# Mutating a minibinder against COP9 signalosome subunit 9

The target was COP9 signalosome complex subunit 9 from Zygosaccharomyces: MDLIIQKLEDPSVFHYKDLWLRETDNARLLILEIFAFGVVKDSKGIKLSPKMRQKLQKLTIVTLSEGYRELTYELIQSEAQLDSFLQVELYLIQLRHFFEVKLDPVRKVAHIGHFHDCRDVYNNEKPLQVVKPRITGSTLRDSLAQWRNSINNK

The starting design was a helical minibinder of 92 residues: STLRQLKLVEKKFREKYGLTDEDLQLFRDIAEYMAREGQLEAFARAFLGALEGPASGYTPEETKAAVEAFAEQNPDMPQFIKNMLLREADAN

Here is the predicted structure of the unmutated complex.
């Protein structure tokens, strides 16, 4: 089994940027890009094993959690392409090494608490083939520029 | 000095987020504005606490409280920056 596939299926591995930086083959670059910076929707047209798909669904939830302190089960289910709210709850529990989470099954919401880890940050090291990452060094730069501009207008 | 301590934040921005010296000038401009408005200590408290973690001498809980208080007083701060600071405080 390819070392890359072994790591994509390893339930303890969630960071793929180092592998992506060292890789030169375009097909391997594409899958590593998606798992380092992307979400399950970016894998359209790519064959994933069940373990790889599960990993990418979990990574999608981590990406969502970085943008919000409260997530509805409906949003998680639709964005991560999960089958049920039970699966949503199961995956959130399995992601406790990324963040603390409090489940509210009555309101169907998850409250994201203390973070222990985060997704890899894309910083324009190589061109991306498909992924449009939401959190990058350029988004931090753009946010700082926005802030400085608002100060200058005062 | 507080401005000297903020160089630790700049180092973290460079190392973790890959900001260039030109990008870091944006941060310095904001810090200079905060100094003129008498908010430099609150600004540094939020950013050092979040990005230096325990090395800052603050707990994650103290840092999150400082970030929330600073954001309330500074509504022009983008939500992305507030969320980044809260995430960094939790990660440290």
């Amino acid at each position: 089994m390819d070392l890359i596939i072994q790591k994509l299926e390893d339930p303890s591995v969630f960071h793929y940027k180092d592998l992506w930086l060292r890789e030169t083959d375009n097909a391997r670059l594409l899958i590593l890009e998606i798992f380092a910076f992307g979400v399950v929707k970016d894998s359209k047209g790519i064959k994933l094993s069940p373990k790889m798909r599960q990993k990418l669904q979990k990574l999608t939830i981590v990406t969502l959690s970085e943008g919000y302190r409260e997530l509805t089960y409906e949003l998680i289910q639709s964005e991560a392409q999960l089958d049920s709210f039970l699966q949503v709850e199961l995956y959130l529990i399995q992601l406790r090494h990324f963040f603390e989470v409090k489940l509210d099954p009555v309101r169907k919401v998850a409250h994201i608490g203390h973070f222990h880890d985060c997704r890899d940050v894309y910083n324009n090291e190589k061109p991306l083939q498909v992924v449009k990452p939401r959190i990058t060094g350029s988004t931090l730069r753009d946010s700082l520029a926005q802030w400085r501009n608002s100060i200058n207008n005062k | 000095s507080t401005l000297r301590q903020l160089k630790l934040v700049e180092k973290k921005f460079r190392e973790k987020y890959g900001l260039t010296d030109e990008d870091l000038q944006l941060f310095r401009d904001i810090a200079e504005y905060m100094a003129r408005e008498g908010q430099l200590e609150a600004f540094a408290r939020a950013f050092l606490g979040a990005l230096e973690g325990p090395a800052s001498g603050y707990t994650p809980e103290e840092t999150k409280a400082a970030v929330e208080a600073f954001a309330e007083q500074n509504p022009d701060m983008p939500q992305f920056i507030k969320n980044m600071l809260l995430r960094e405080a939790d990660a440290n």

The site centred on a target helix running from G137 to I151. Its W147 met the binder's I30, M34, F43, F47, F70, M77, P78 and I81, while its L140 lay against a second hydrophobic group that included the binder's F13 and Y17. The binder's D23, D29 and D76 formed salt bridges with the target's R141, R148 and K154, respectively.

All structures and binding effects described here were predicted computationally, and none was measured.

## Design 1: G18A, D23F, A91D

With G18A, D23F and A91D, the binder ranked lower than the starting design, which was retained. The variant could not be placed reliably on the target. Only D23 of the three had made a steady contact, so losing its charge beside target R141 is a possible cause, though the other mutations may have affected the fold.

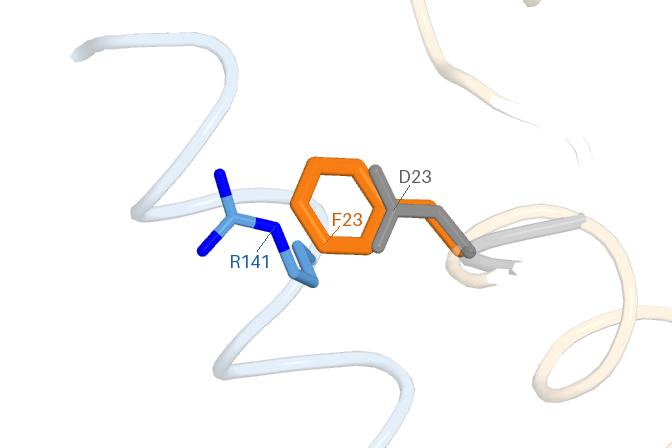
D23F beside target R141, overlaid on the earlier pose, with the old side chain gray, the new one orange and the target blue. The close-ups each come from a single predicted structure, whose polar contacts are dashed; the text counts only contacts that most of the models share.

## Design 2: I30M, F80L, R87Q

The combination of I30M, F80L and R87Q came out ahead in the prediction and became the best design so far. In helix 2, M30 kept target W147, R148 and I151 but left L144. In helix 5, L80 gave up target I135, and its backbone and that of Q79 formed hydrogen bonds with the backbone of target E66. Q87 traded the arginine's contacts, including a salt bridge to that glutamate, for target V121. No single mutation can take the credit.

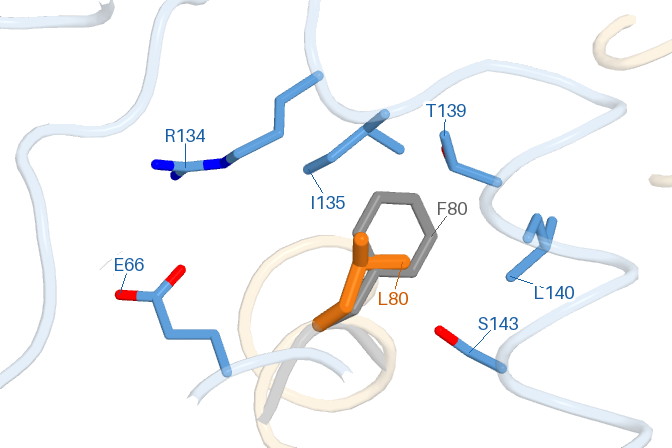
F80L in the new pose, with target E66, I135, T139, L140 and S143.

## Design 3: Q79P

Q79P left predicted binding about the same and was not kept. Proline still rested against target E66 and F115, but lost C118 and the backbone hydrogen bond, as might be expected of a residue with no amide hydrogen. That bond apparently added little.

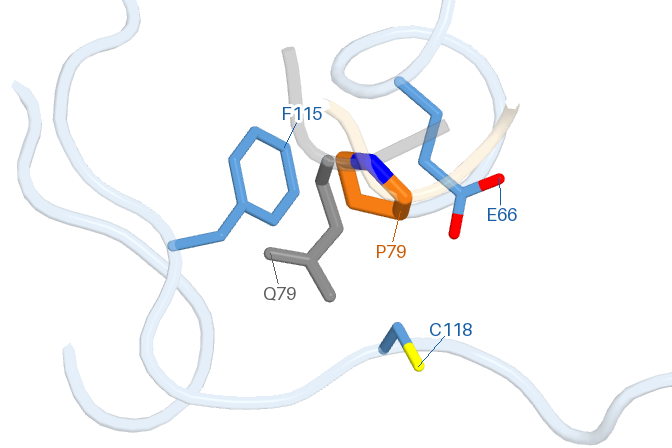
Q79P near target E66, F115 and C118.

## Design 4: D76Y, P78V, Q87E

Together, D76Y, P78V and Q87E were predicted to weaken binding sharply and were dropped. No trustworthy complex emerged. In the loop before helix 5, D76 had paired with target R69 and K154, while P78 had touched target S143 and W147. Losing either the charge or the rigid ring could have mattered, as could the new acid near target V121.

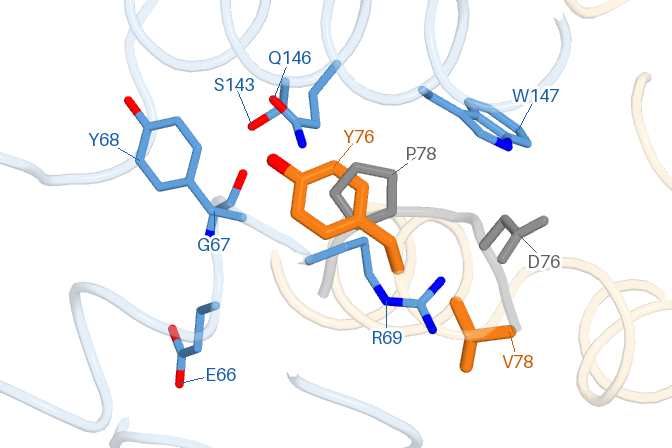
D76Y and P78V on the earlier pose, with target R69, S143 and W147.

## Design 5: P78K

P78K alone ranked far below design 2, still the best design so far. The model found no convincing placement. Proline restrains the backbone and had fitted compactly against target S143 and W147, and a long, flexible, charged lysine probably serves neither role.

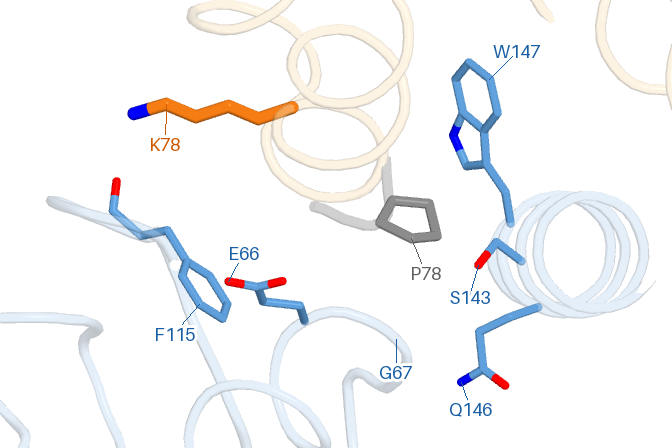
P78K on the earlier pose, near target S143, Q146 and W147.

## Design 6: Y33M, F70M, I81L

Y33M, F70M and I81L were expected to hurt binding and were set aside. The pose shifted. M33 added target R148 and M70 stayed on W147, but L81 lost target L144, and binder F47 slipped off W147. All three replacements were hydrophobic, which suggests that shape matters here too.

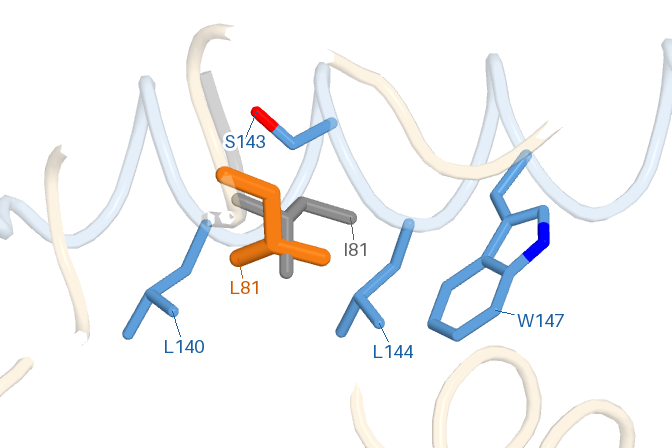
I81L in the new pose, among target L140, S143, L144 and W147.

## Design 7: D23A, Y33F, F47L

The design carrying D23A, Y33F and F47L came out behind in the prediction and went no further. A23 still touched target R141 but could not form a salt bridge, and the smaller L47 no longer reached target W147. Since F33 preserved the contact with target I151, those losses are the likelier explanations.

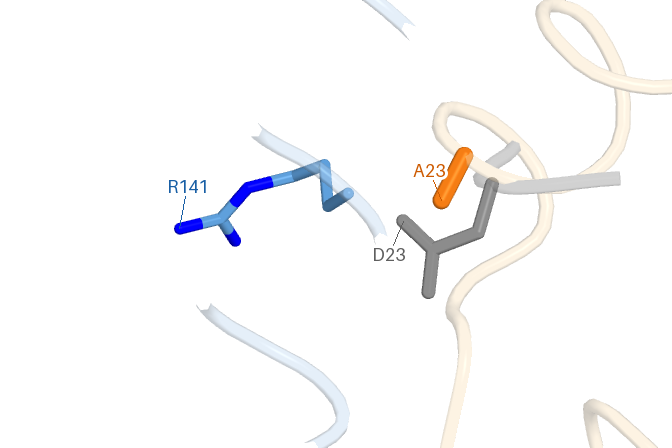
D23A next to target R141.

## Design 8: Q79E

Q79E ranked about level with design 2, which stayed in place. The glutamate lost the contacts with target E66, F115 and C118, perhaps through repulsion by E66. The salt bridge from binder D23 to target R141 also disappeared, so neither that patch nor that bridge seemed essential.

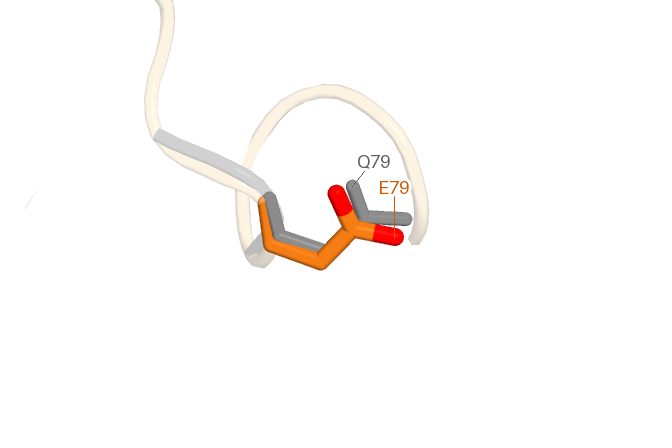
Q79E in the new pose, with no target residue near enough to draw.

## Design 9: N83Q

N83Q was predicted to strengthen binding, giving a new best design so far. Asparagine had hydrogen-bonded to target E66, whereas glutamine, one methylene longer, lay against target P133. Binder Q79 also left target E66 and met Y122, and binder P78 reached target N124. The gain may reflect this wider move onto the target's loops more than the glutamine's own contact.

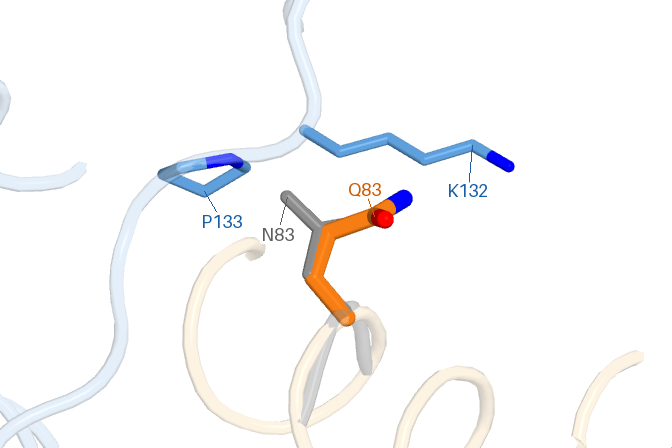
N83Q in the new pose, beside target K132 and P133.

## Design 10: L26I

L26I made no appreciable difference to the ranking, so leucine stayed. From helix 2, both isomers contacted target L144, A145 and R148, suggesting that this spot tolerates either branching pattern.

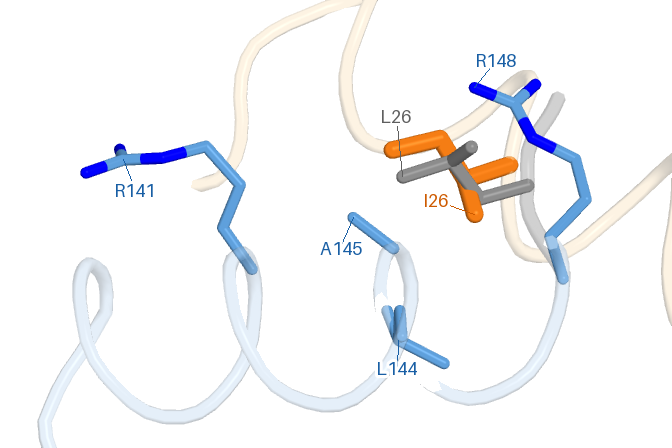
L26I with target R141, L144, A145 and R148.

## Design 11: L19W, M77V, L80F

Combining L19W, M77V and L80F was predicted to diminish binding greatly, and none was kept. W19 gained a hydrogen bond to the backbone of target G137, V77 remained on W147, and F80 exchanged target Y122 and N124 for the target helix. Meanwhile, binder F47 and F70 both lost W147. The new contacts may have come at the expense of the fit around that tryptophan.

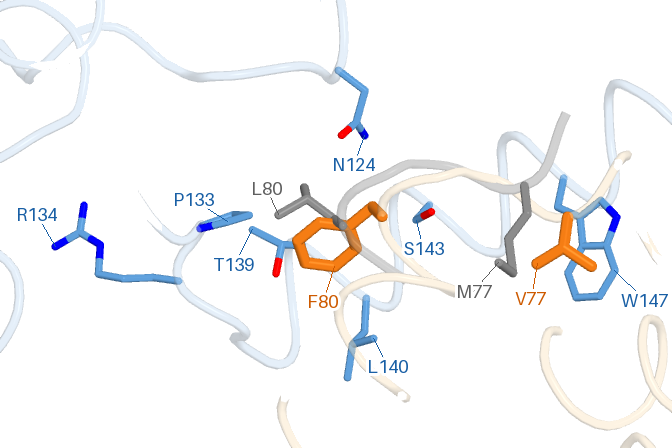
L80F and M77V with target N124, P133, L140, S143 and W147.

## Design 12: P78H

P78H fell far behind design 9 in the prediction and was discarded. Proline had nestled against target N124, S143 and W147, but with histidine the binder's position was uncertain. As with lysine, a larger side chain and a freer backbone probably suited this junction poorly.

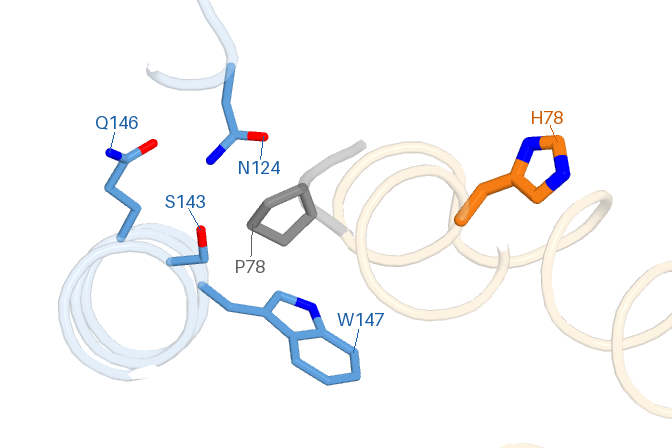
P78H on the earlier pose, near target N124, S143, Q146 and W147.

## Design 13: M30Q

M30Q ranked much lower, so methionine stayed. Glutamine hydrogen-bonded to target W147 but lost R148, and binder P78 and Q79 came away from the target loop at Y122 and N124. The hydrogen bonding probably could not repay the cost of putting a polar amide in a hydrophobic cluster.

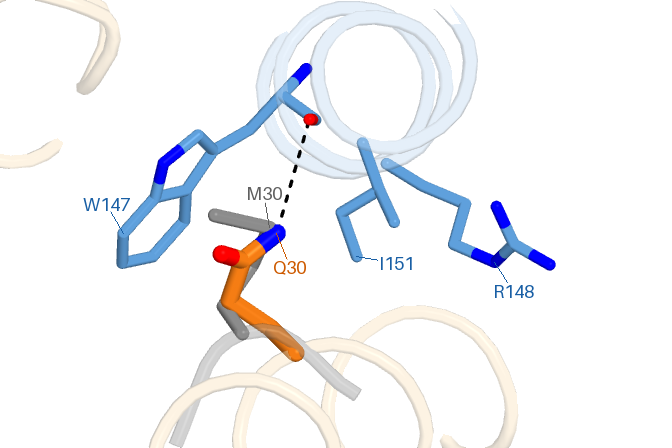
M30Q against target W147, R148 and I151.

## Design 14: F13D, M30F, Q79T

F13D, M30F and Q79T were expected to hurt binding badly and were not adopted. The complex could not be modelled with confidence. Plausible causes include a charge where F13 had covered target L140 and a stiff ring where M30 had fitted against target W147, but their effects cannot be separated from that of Q79T.

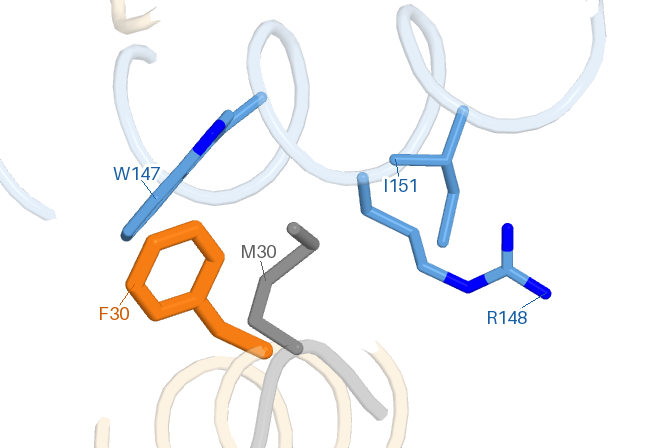
M30F on the earlier pose, with target W147, R148 and I151.

## Design 15: Q83D

Q83D was predicted to weaken binding, leaving design 9 as the best design so far. Aspartate lost target P133 and only grazed I135, while binder P78 and Q79 lost their hold on target Y122 and N124. Like the original asparagine, it may be too short to reach P133.

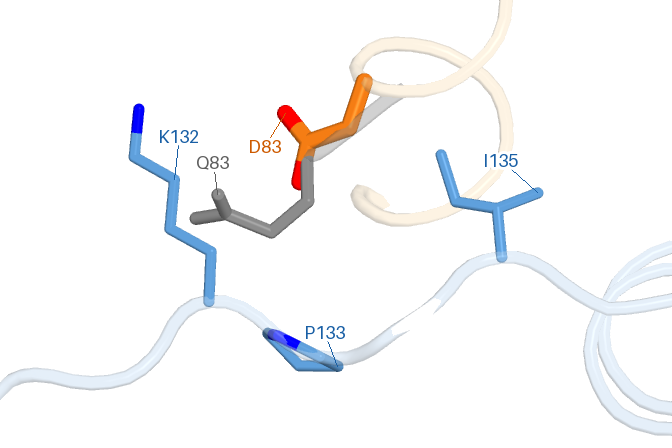
Q83D near target K132, P133 and I135.

## Design 16: Q79F

Q79F was predicted to boost binding and was carried forward. Phenylalanine kept the contact with target Y122 and the backbone hydrogen bond to N124, and added P127 and L128. An aromatic ring plausibly covers this nonpolar patch better than glutamine does. Proline and glutamate, both neutral in effect, had been tried before this position faced the patch.

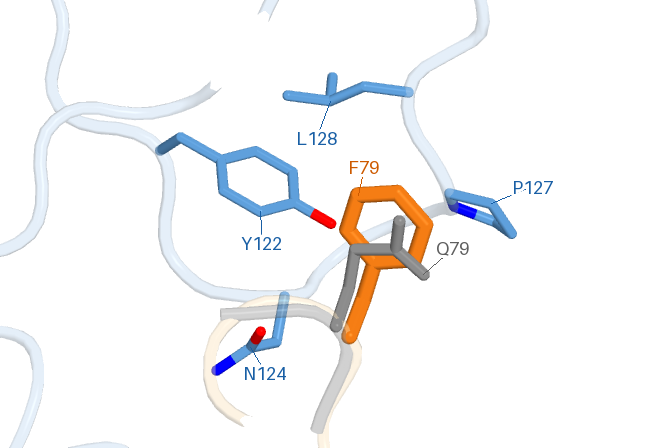
Q79F with target Y122, N124, P127 and L128.

## Design 17: F47V, I81Y, M84I

With F47V, I81Y and M84I, the binder ranked far lower than design 16, which was retained. No dependable pose was found. Valine may have left a gap beside target W147, and tyrosine may have crowded the space I81 had filled against target S143, L144 and W147. The effect of replacing M84, which had touched target I135, is unclear.

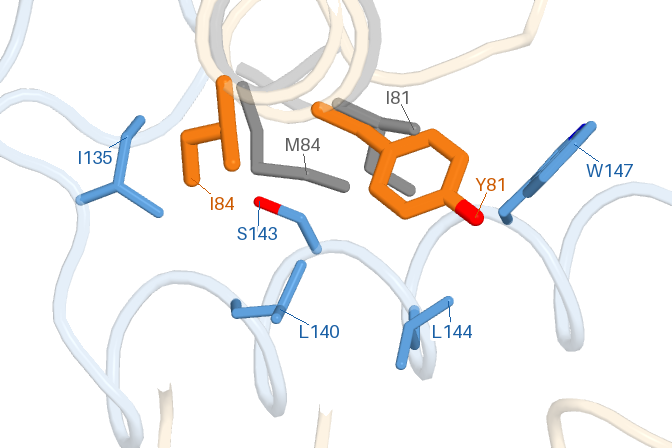
I81Y and M84I on the earlier pose, with target I135, L140, S143, L144 and W147.

## Design 18: F43E

F43E came out far behind in the prediction and was dropped. The model could not settle on a binding position. F43 had reached from helix 3 to target W147, so glutamate probably both removed aromatic packing and put a charge in nonpolar surroundings.

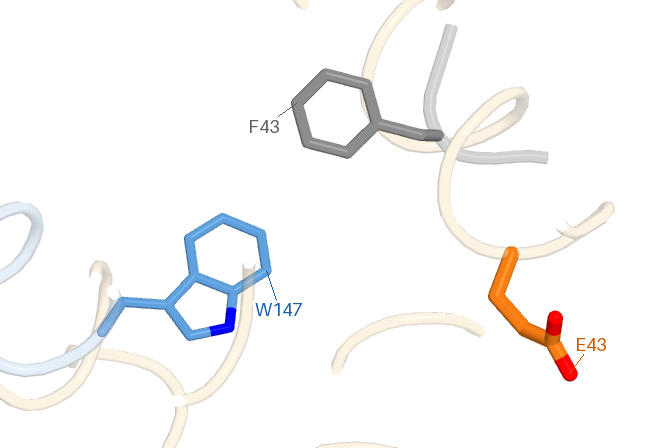
F43E on the earlier pose, beside target W147.

## The final design

Design 16 was the best overall, carrying I30M, Q79F, F80L, N83Q and R87Q. It ranked far higher than the start, and its interface was predicted with confidence.

Its sequence was: STLRQLKLVEKKFREKYGLTDEDLQLFRDMAEYMAREGQLEAFARAFLGALEGPASGYTPEETKAAVEAFAEQNPDMPFLIKQMLLQEADAN

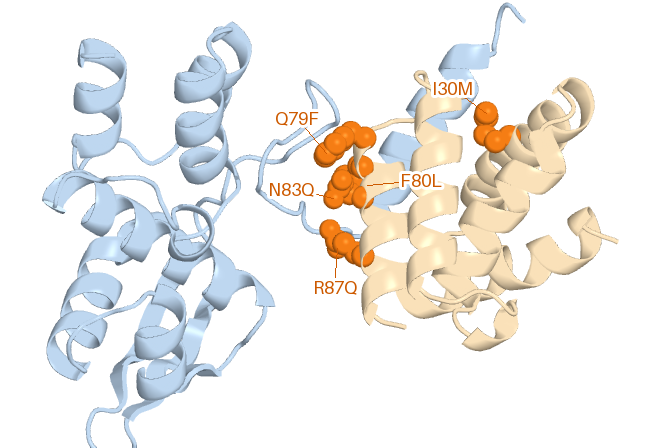
The final complex, with the target pale blue, the binder pale orange and side chains that differ from the start as orange spheres.

## What this target wants from a binder

The predictions favor a closely fitted hydrophobic pocket for target W147, built from binder M30, M34, F43, F47, F70, M77, P78 and I81. Single mutations gave the clearest support for proline at 78, methionine over glutamine at 30, and phenylalanine over glutamate at 43. Along the same target helix, binder F13, Y17 and L19 covered L140, and binder position 26 accepted leucine or isoleucine.

They also favor reaching the target's loops, with an aromatic ring at binder position 79 against Y122, P127 and L128, and glutamine at 83 against P133. Binder L80 and Q87 arrived in a favorable group, so their separate value is unknown. Binder D29 and D76 kept salt bridges to target R148 and K154, though neither was tested alone.

The changes to avoid, by these predictions, are polar or charged residues in the tryptophan's pocket, replacement of binder P78 and a shorter side chain at 83. Resizing several pocket residues at once also looks risky, and an added hydrogen bond should not be expected to make up for disturbed packing.